User: The target is a bacterial response regulatory domain-containing protein.

Target sequence: MSIRILIIEAENRFRKNLYQCLQQKGFTVDKVTPQDDVETIFAKEKIDVVLLGVDGLGMKGLSLIRPLKTISPMTEIIIINDSNHMDLSIEGMDLGAFDDFLIPIDIDSLAKRIREAVMRKKQR

Starting nanobody, numbered sequentially along the chain: QVQLVESGGGLVQAEGSLRLSCLVSGDVTNIHHMGWYRQAPGKQREFVARIYSDGDTNYADSVRGRFTISKDNSKKTLYLQMGSLQPEDTAVYYCRLKAFDSYWGQGTQVTVSS

Here is the predicted structure of the unmutated complex.
């Protein structure tokens, strides 16, 4: 089975670009905005990794981390952020995110960390 | 029970060098990465450098080429070699360990005089 990724990102062009790049890397990818009902998705799908875009959302983007970890504790969260808002990456990882990446994204590096997140959990 | 203790900070003149150390004590498994952050007076804490368990590294643009992060797993110690120091590098430097949980050290002061 391929790794299932959920992208949560408010900015339309970036969300679509990231979606396409990760599909090309062999992932099963879904994309939503922060306003969409993520709980319904988790009820129907086993999500391995959430890519959480926090740029432009501020602290409201981080408010998704705790509920997601409660709904699906085995799902890993990677924060996608802007270098001008490092406070969000720091706080997000304190809240339980696995890692963070700064825009612009190196897709090969991101794919490597996604696979690492899944592989580390499978050894439990 | 995991503790991170930084050392090696101090006062140095511009263009000088310092090496920071972070000793990890206690049992921690499944380390994902370790890193250095810093906080200047009146500013938010910011990222400096990180090293992953597989040896990959990342640096903030402001320190790239001047600072080097490294680790010695046998000594359970993380290092930051800081070169070409400038007054704007003045800050409290914090060690961070990310495994399942996130752990922070108490910080070490670096002061760069002009």

Reply: All structures and binding effects here are computed predictions, not laboratory measurements.

User: Would N58F be a gain or a loss for binding?

Reply: A predicted gain, and it is carried forward. In CDR2, Asn58 has no steady target contact, while Phe58 just grazes the target's Leu102. Elsewhere, binder Tyr37 trades target Ile90 for Met86, and binder His32 and Phe47 add packing. Binder Arg45 leaves Ile90, and Arg50 loses its salt bridge to target Asp99. These mixed changes offer no single explanation.

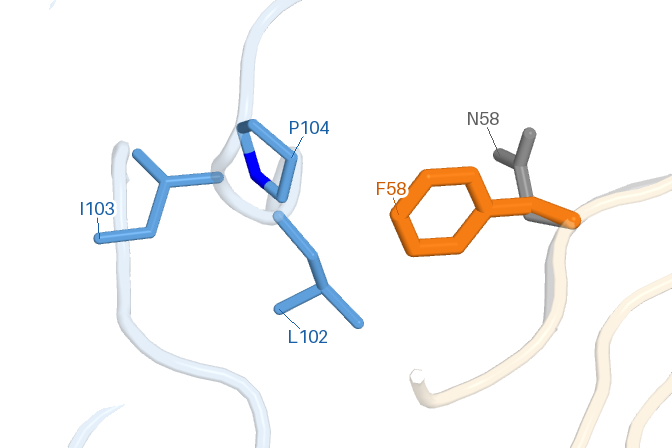
N58F near target Leu102, Ile103 and Pro104, the old binder overlaid on the new pose, with the old side chain gray, the new orange and target residues blue. The close-ups each come from a single predicted structure, whose polar contacts are dashed; a bond that most other predictions lack is treated as absent in the text.

User: Tell me whether D54G affects binding.

Reply: It seems to: predicted binding weakens sharply. Asp54 in CDR2 forms salt bridges with target Lys112 and Arg113, despite the like charge of nearby Glu116. Glycine cannot make those bridges, and the mutant has no reliable pose.

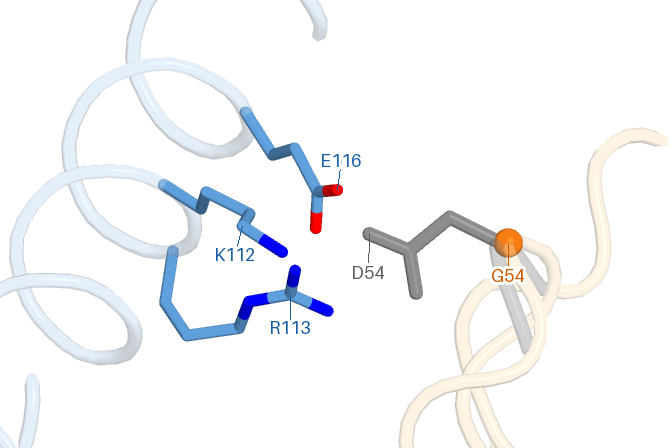
D54G overlaid on the earlier pose, with target Lys112, Arg113 and Glu116.

User: Is the Y52H mutant expected to keep, gain or lose binding?

Reply: Likely to lose a great deal. Tyr52 in CDR2 rests against target Arg113, and with histidine the placement becomes uncertain. The smaller ring may be a poor substitute against arginine.

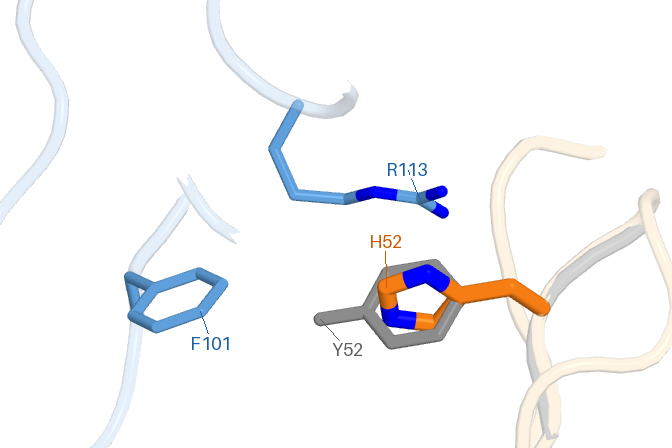
Y52H on the earlier pose, beside target Phe101 and Arg113.

User: Would S102K be a gain or a loss?

Reply: A large predicted loss. Ser102 in CDR3 only brushes target Met93, and the lysine mutant finds no convincing pose. A long, charged side chain may not fit here.

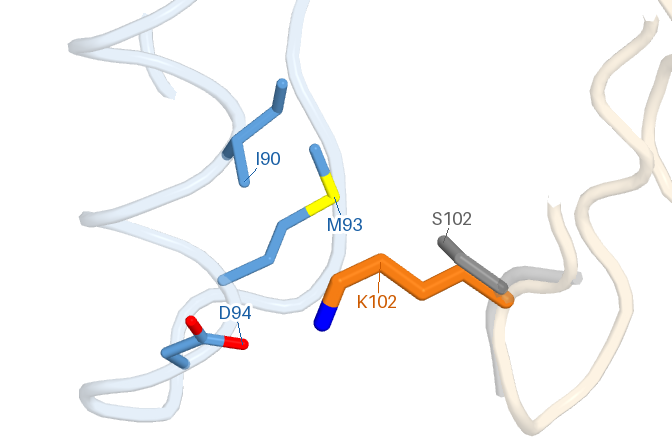
S102K on the earlier pose, near target Ile90, Met93 and Asp94.

User: Does H33F affect binding?

Reply: It seems to: predicted binding improves, making this the best design so far. His33 in CDR1 hydrogen-bonds to target Asp99, whereas Phe33 packs against Met93, plausibly a good hydrophobic match. The pose also shifts: binder Tyr37 and Arg45 return to target Ile90, and binder Arg50 regains Asp99, while Tyr37 and Phe47 give up other packing. The benefit may partly reflect that resettling.

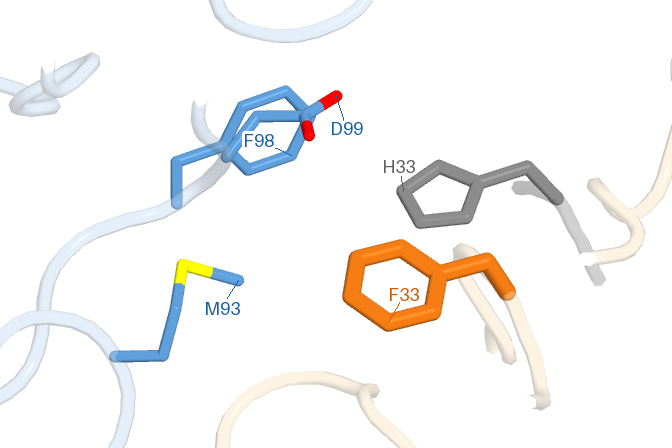
H33F with target Met93, Phe98 and Asp99.

User: With N58F and H33F in place, should S53T keep, gain or lose binding?

Reply: Likely to keep it about the same, so serine stays. Ser53 in CDR2 hydrogen-bonds to target Arg120, which threonine only skims. That bond appears dispensable.

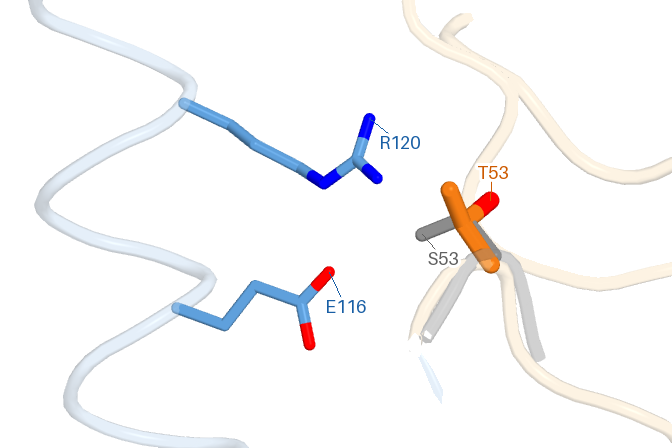
S53T with target Glu116 and Arg120.

User: Is Y52F a gain or a loss?

Reply: A large predicted loss. In the best design so far, Tyr52 packs against target Asp99 and Arg113 and hydrogen-bonds to Asp99. Phenylalanine lacks only the hydroxyl, yet gives no dependable pose, suggesting that the ring alone is insufficient.

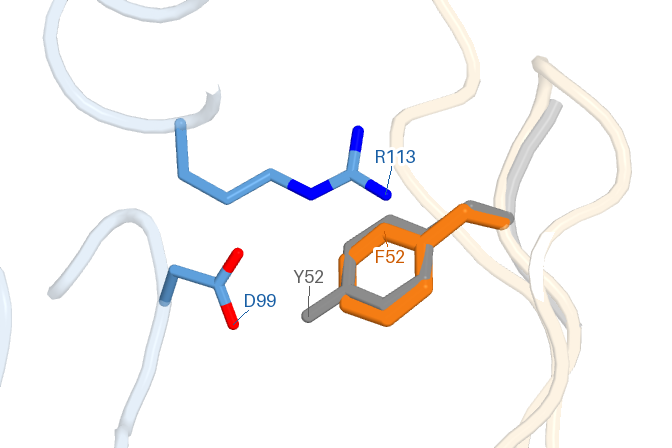
Y52F on the earlier pose, with target Asp99 and Arg113.

User: Tell me whether D54G affects binding now that Phe33 is present.

Reply: It seems to: predicted binding again falls steeply, with no trustworthy pose. Binder Asp54 still pairs with target Lys112 and Arg113 in this background, and Phe33 apparently cannot compensate for its removal.

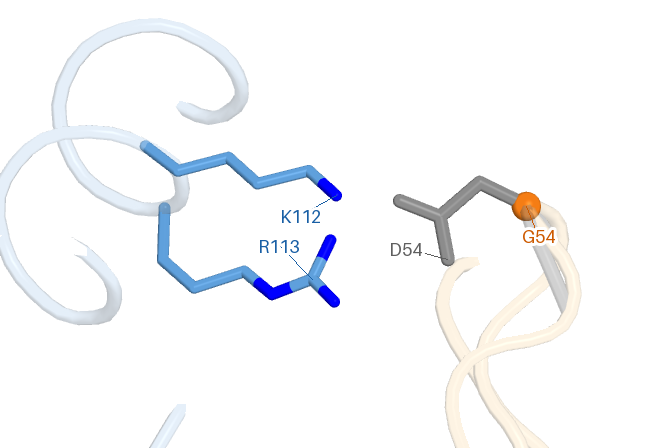
D54G on the earlier pose, facing target Lys112 and Arg113.

User: What is expected of the D56P mutant?

Reply: Likely to lose much of its binding. Asp56 is another CDR2 acid bridging to target Lys112 and Arg113. Proline removes the charge and constrains the backbone, and either could explain why the pose becomes uncertain.

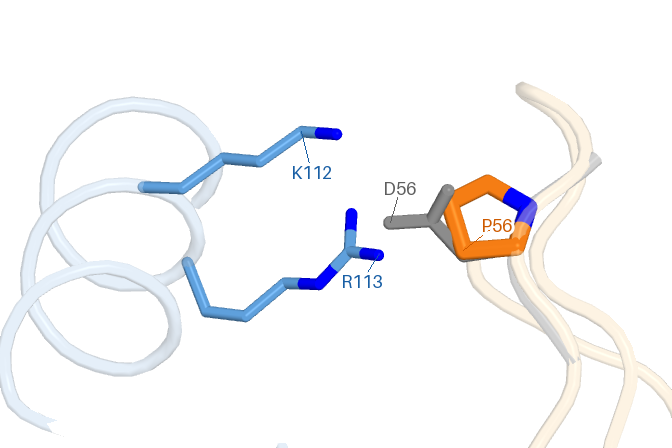
D56P on the earlier pose, with target Lys112 and Arg113.

User: Would K98I be a gain or a loss?

Reply: A heavy predicted loss. Lys98 in CDR3 lies against target Met93 and Phe98 and hydrogen-bonds to the backbone of Ala97. Isoleucine is shorter and has no side-chain donor, which may be why no clear pose emerges.

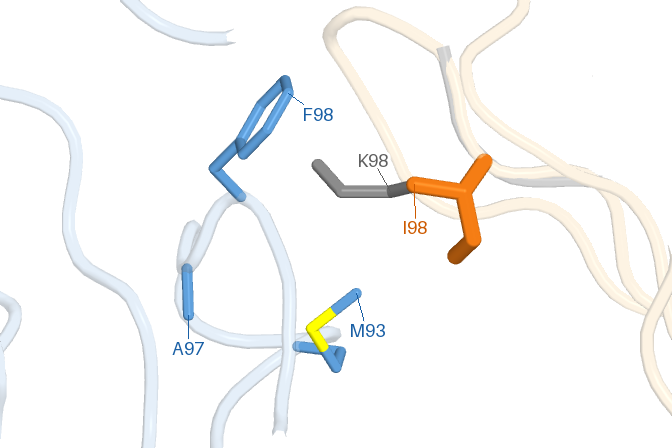
K98I on the earlier pose, near target Met93, Ala97 and Phe98.

User: Does Y52N change binding?

Reply: It seems to: predicted binding weakens greatly. The nanobody adopts a different pose, where Asn52 has no lasting target contact in place of tyrosine's hold on Asp99 and Arg113. Alongside the histidine and phenylalanine results, this suggests that both the large ring and its hydroxyl matter.

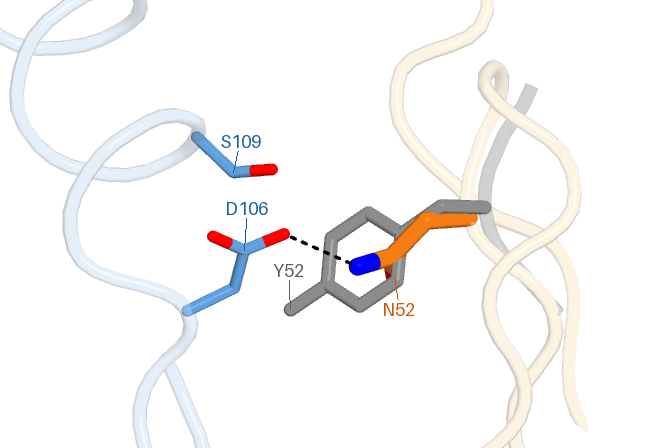
Y52N near target Asp106 and Ser109, with the old binder overlaid on the new pose.

User: Should K98Y keep, gain or lose binding?

Reply: Likely to lose a lot, with no credible pose. Tyrosine can pack and donate a hydrogen bond, but its rigid ring may be unable to follow lysine past target Met93 and Phe98 to the Ala97 backbone. Both replacements also remove a positive charge.

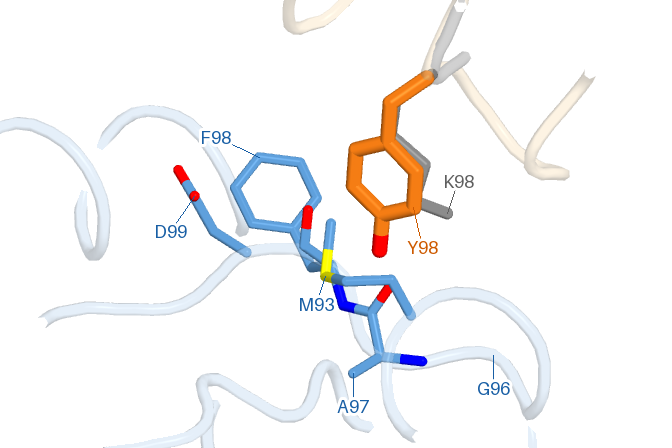
K98Y on the earlier pose, with target Met93, Ala97, Phe98 and Asp99.

User: Is D54V a gain or a loss?

Reply: A large predicted loss, leaving the pose unresolved. Valine is close to aspartate in size but cannot pair with target Lys112 and Arg113. That points to the missing charge more than to glycine's flexibility as the shared problem.

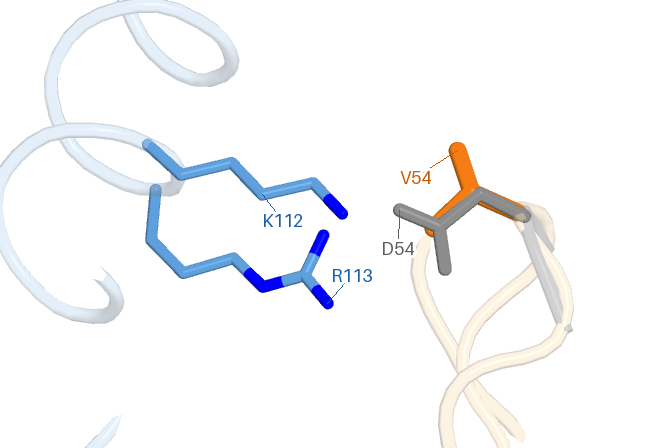
D54V on the earlier pose, beside target Lys112 and Arg113.

User: Tell me whether D56Y affects binding.

Reply: It seems to: predicted binding drops sharply, and no pose is reliable. An aromatic ring can sit against lysine or arginine, but apparently cannot replace the salt bridges to target Lys112 and Arg113.

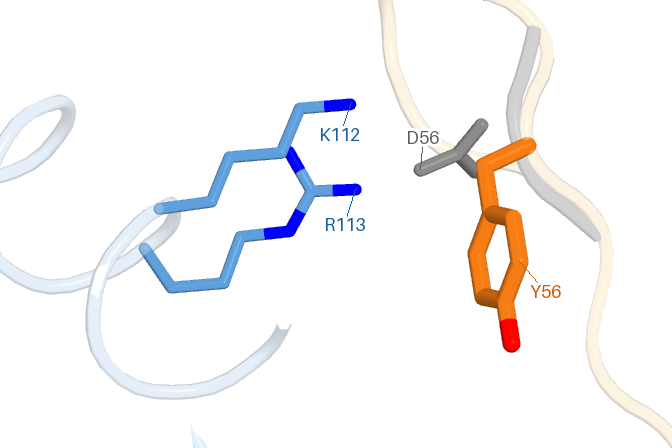
D56Y on the earlier pose, with target Lys112 and Arg113.

User: And is D56T expected to keep, gain or lose binding?

Reply: Likely to lose much of it. Thr56 makes no steady target contact, and other binder residues suffer too: Asp54 loses its bridge to target Lys112, Tyr52 its packing on Arg113, and His32 its hydrogen bond to Glu116. Asp56 thus seems to steady a wider network.

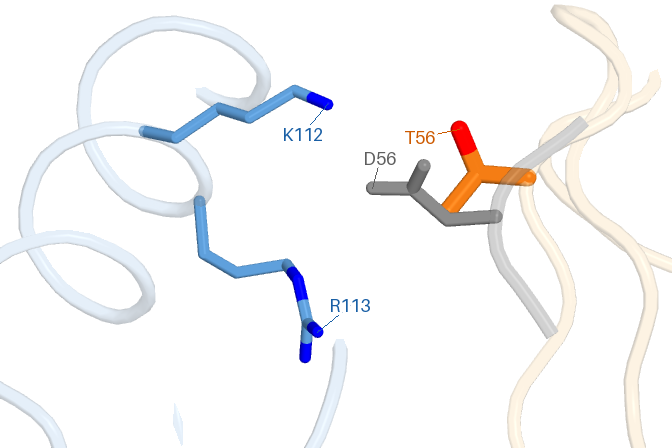
D56T with target Lys112 and Arg113.

User: Would D54Y be a gain or a loss?

Reply: A large predicted loss. The pose changes, with Tyr54 resting on target Ser109 instead of pairing with Lys112 and Arg113. Losing the acid seems to outweigh any relief from repulsion by target Glu116.

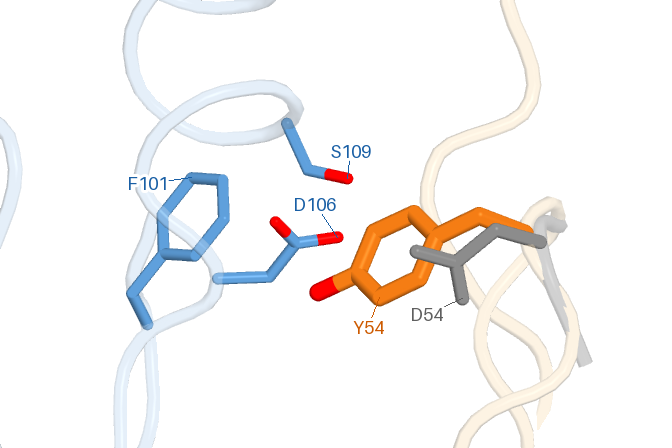
D54Y near target Phe101, Asp106 and Ser109, with the old binder overlaid on the new pose.

User: Does S102A affect binding?

Reply: It seems to: predicted binding improves, and the mutation is kept. Binder Ser102 now hydrogen-bonds to target Asp94, which alanine barely reaches. Binder Trp104 also loses its hydrogen bond to Asp94, and binder Arg96 its packing on target Met93. These lost contacts do not explain the gain, though the contrast with lysine suggests that a small side chain suits this position.

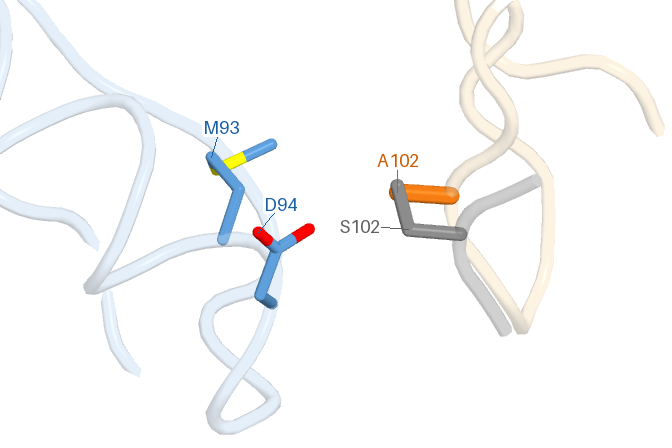
S102A with target Met93 and Asp94.

User: Which design is best overall?

Reply: The one combining H33F, N58F and S102A. It is predicted to bind far better than the starting nanobody, with a confidently modelled interface.

Final sequence: QVQLVESGGGLVQAEGSLRLSCLVSGDVTNIHFMGWYRQAPGKQREFVARIYSDGDTFYADSVRGRFTISKDNSKKTLYLQMGSLQPEDTAVYYCRLKAFDAYWGQGTQVTVSS

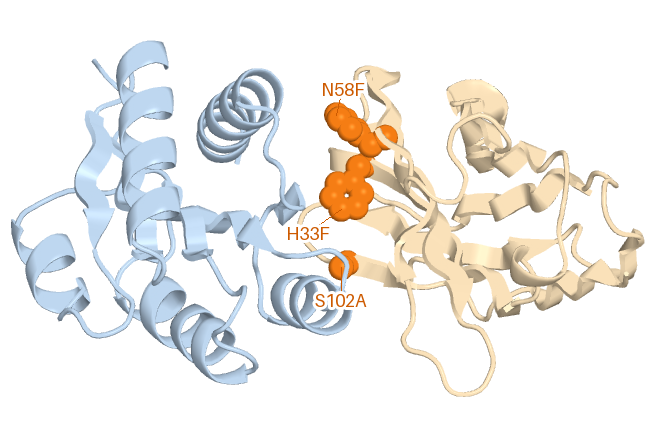
The whole final complex, with the target pale blue, the binder pale orange and side chains that differ from the start as orange spheres.

User: What does this target want from a binder?

Reply: The predictions favor acids at binder positions 54 and 56, facing target Lys112 and Arg113, and tyrosine at 52, packing on Arg113 and hydrogen-bonding to Asp99. At binder position 98 they favor lysine, whose flexible chain crosses target Met93 and Phe98 to reach the Ala97 backbone. They also prefer phenylalanine at binder position 33, against target Met93, and at 58, for less clear reasons, along with alanine at 102. Position 53 accepts serine or threonine.

Other modelled contacts are untested by mutation. Binder Tyr37, Arg45, Phe47 and Trp104 cover the target's hydrophobic Met86 and Ile90. Binder Arg50 pairs with target Asp99 and Asp100, binder Arg96 pairs with Asp94, and binder His32 hydrogen-bonds to Asp99 and Glu116.

The predictions argue against neutralizing either CDR2 acid, replacing the binder's Tyr52 even with phenylalanine, swapping its Lys98 for a branched or aromatic residue, or putting a long, charged side chain at 102.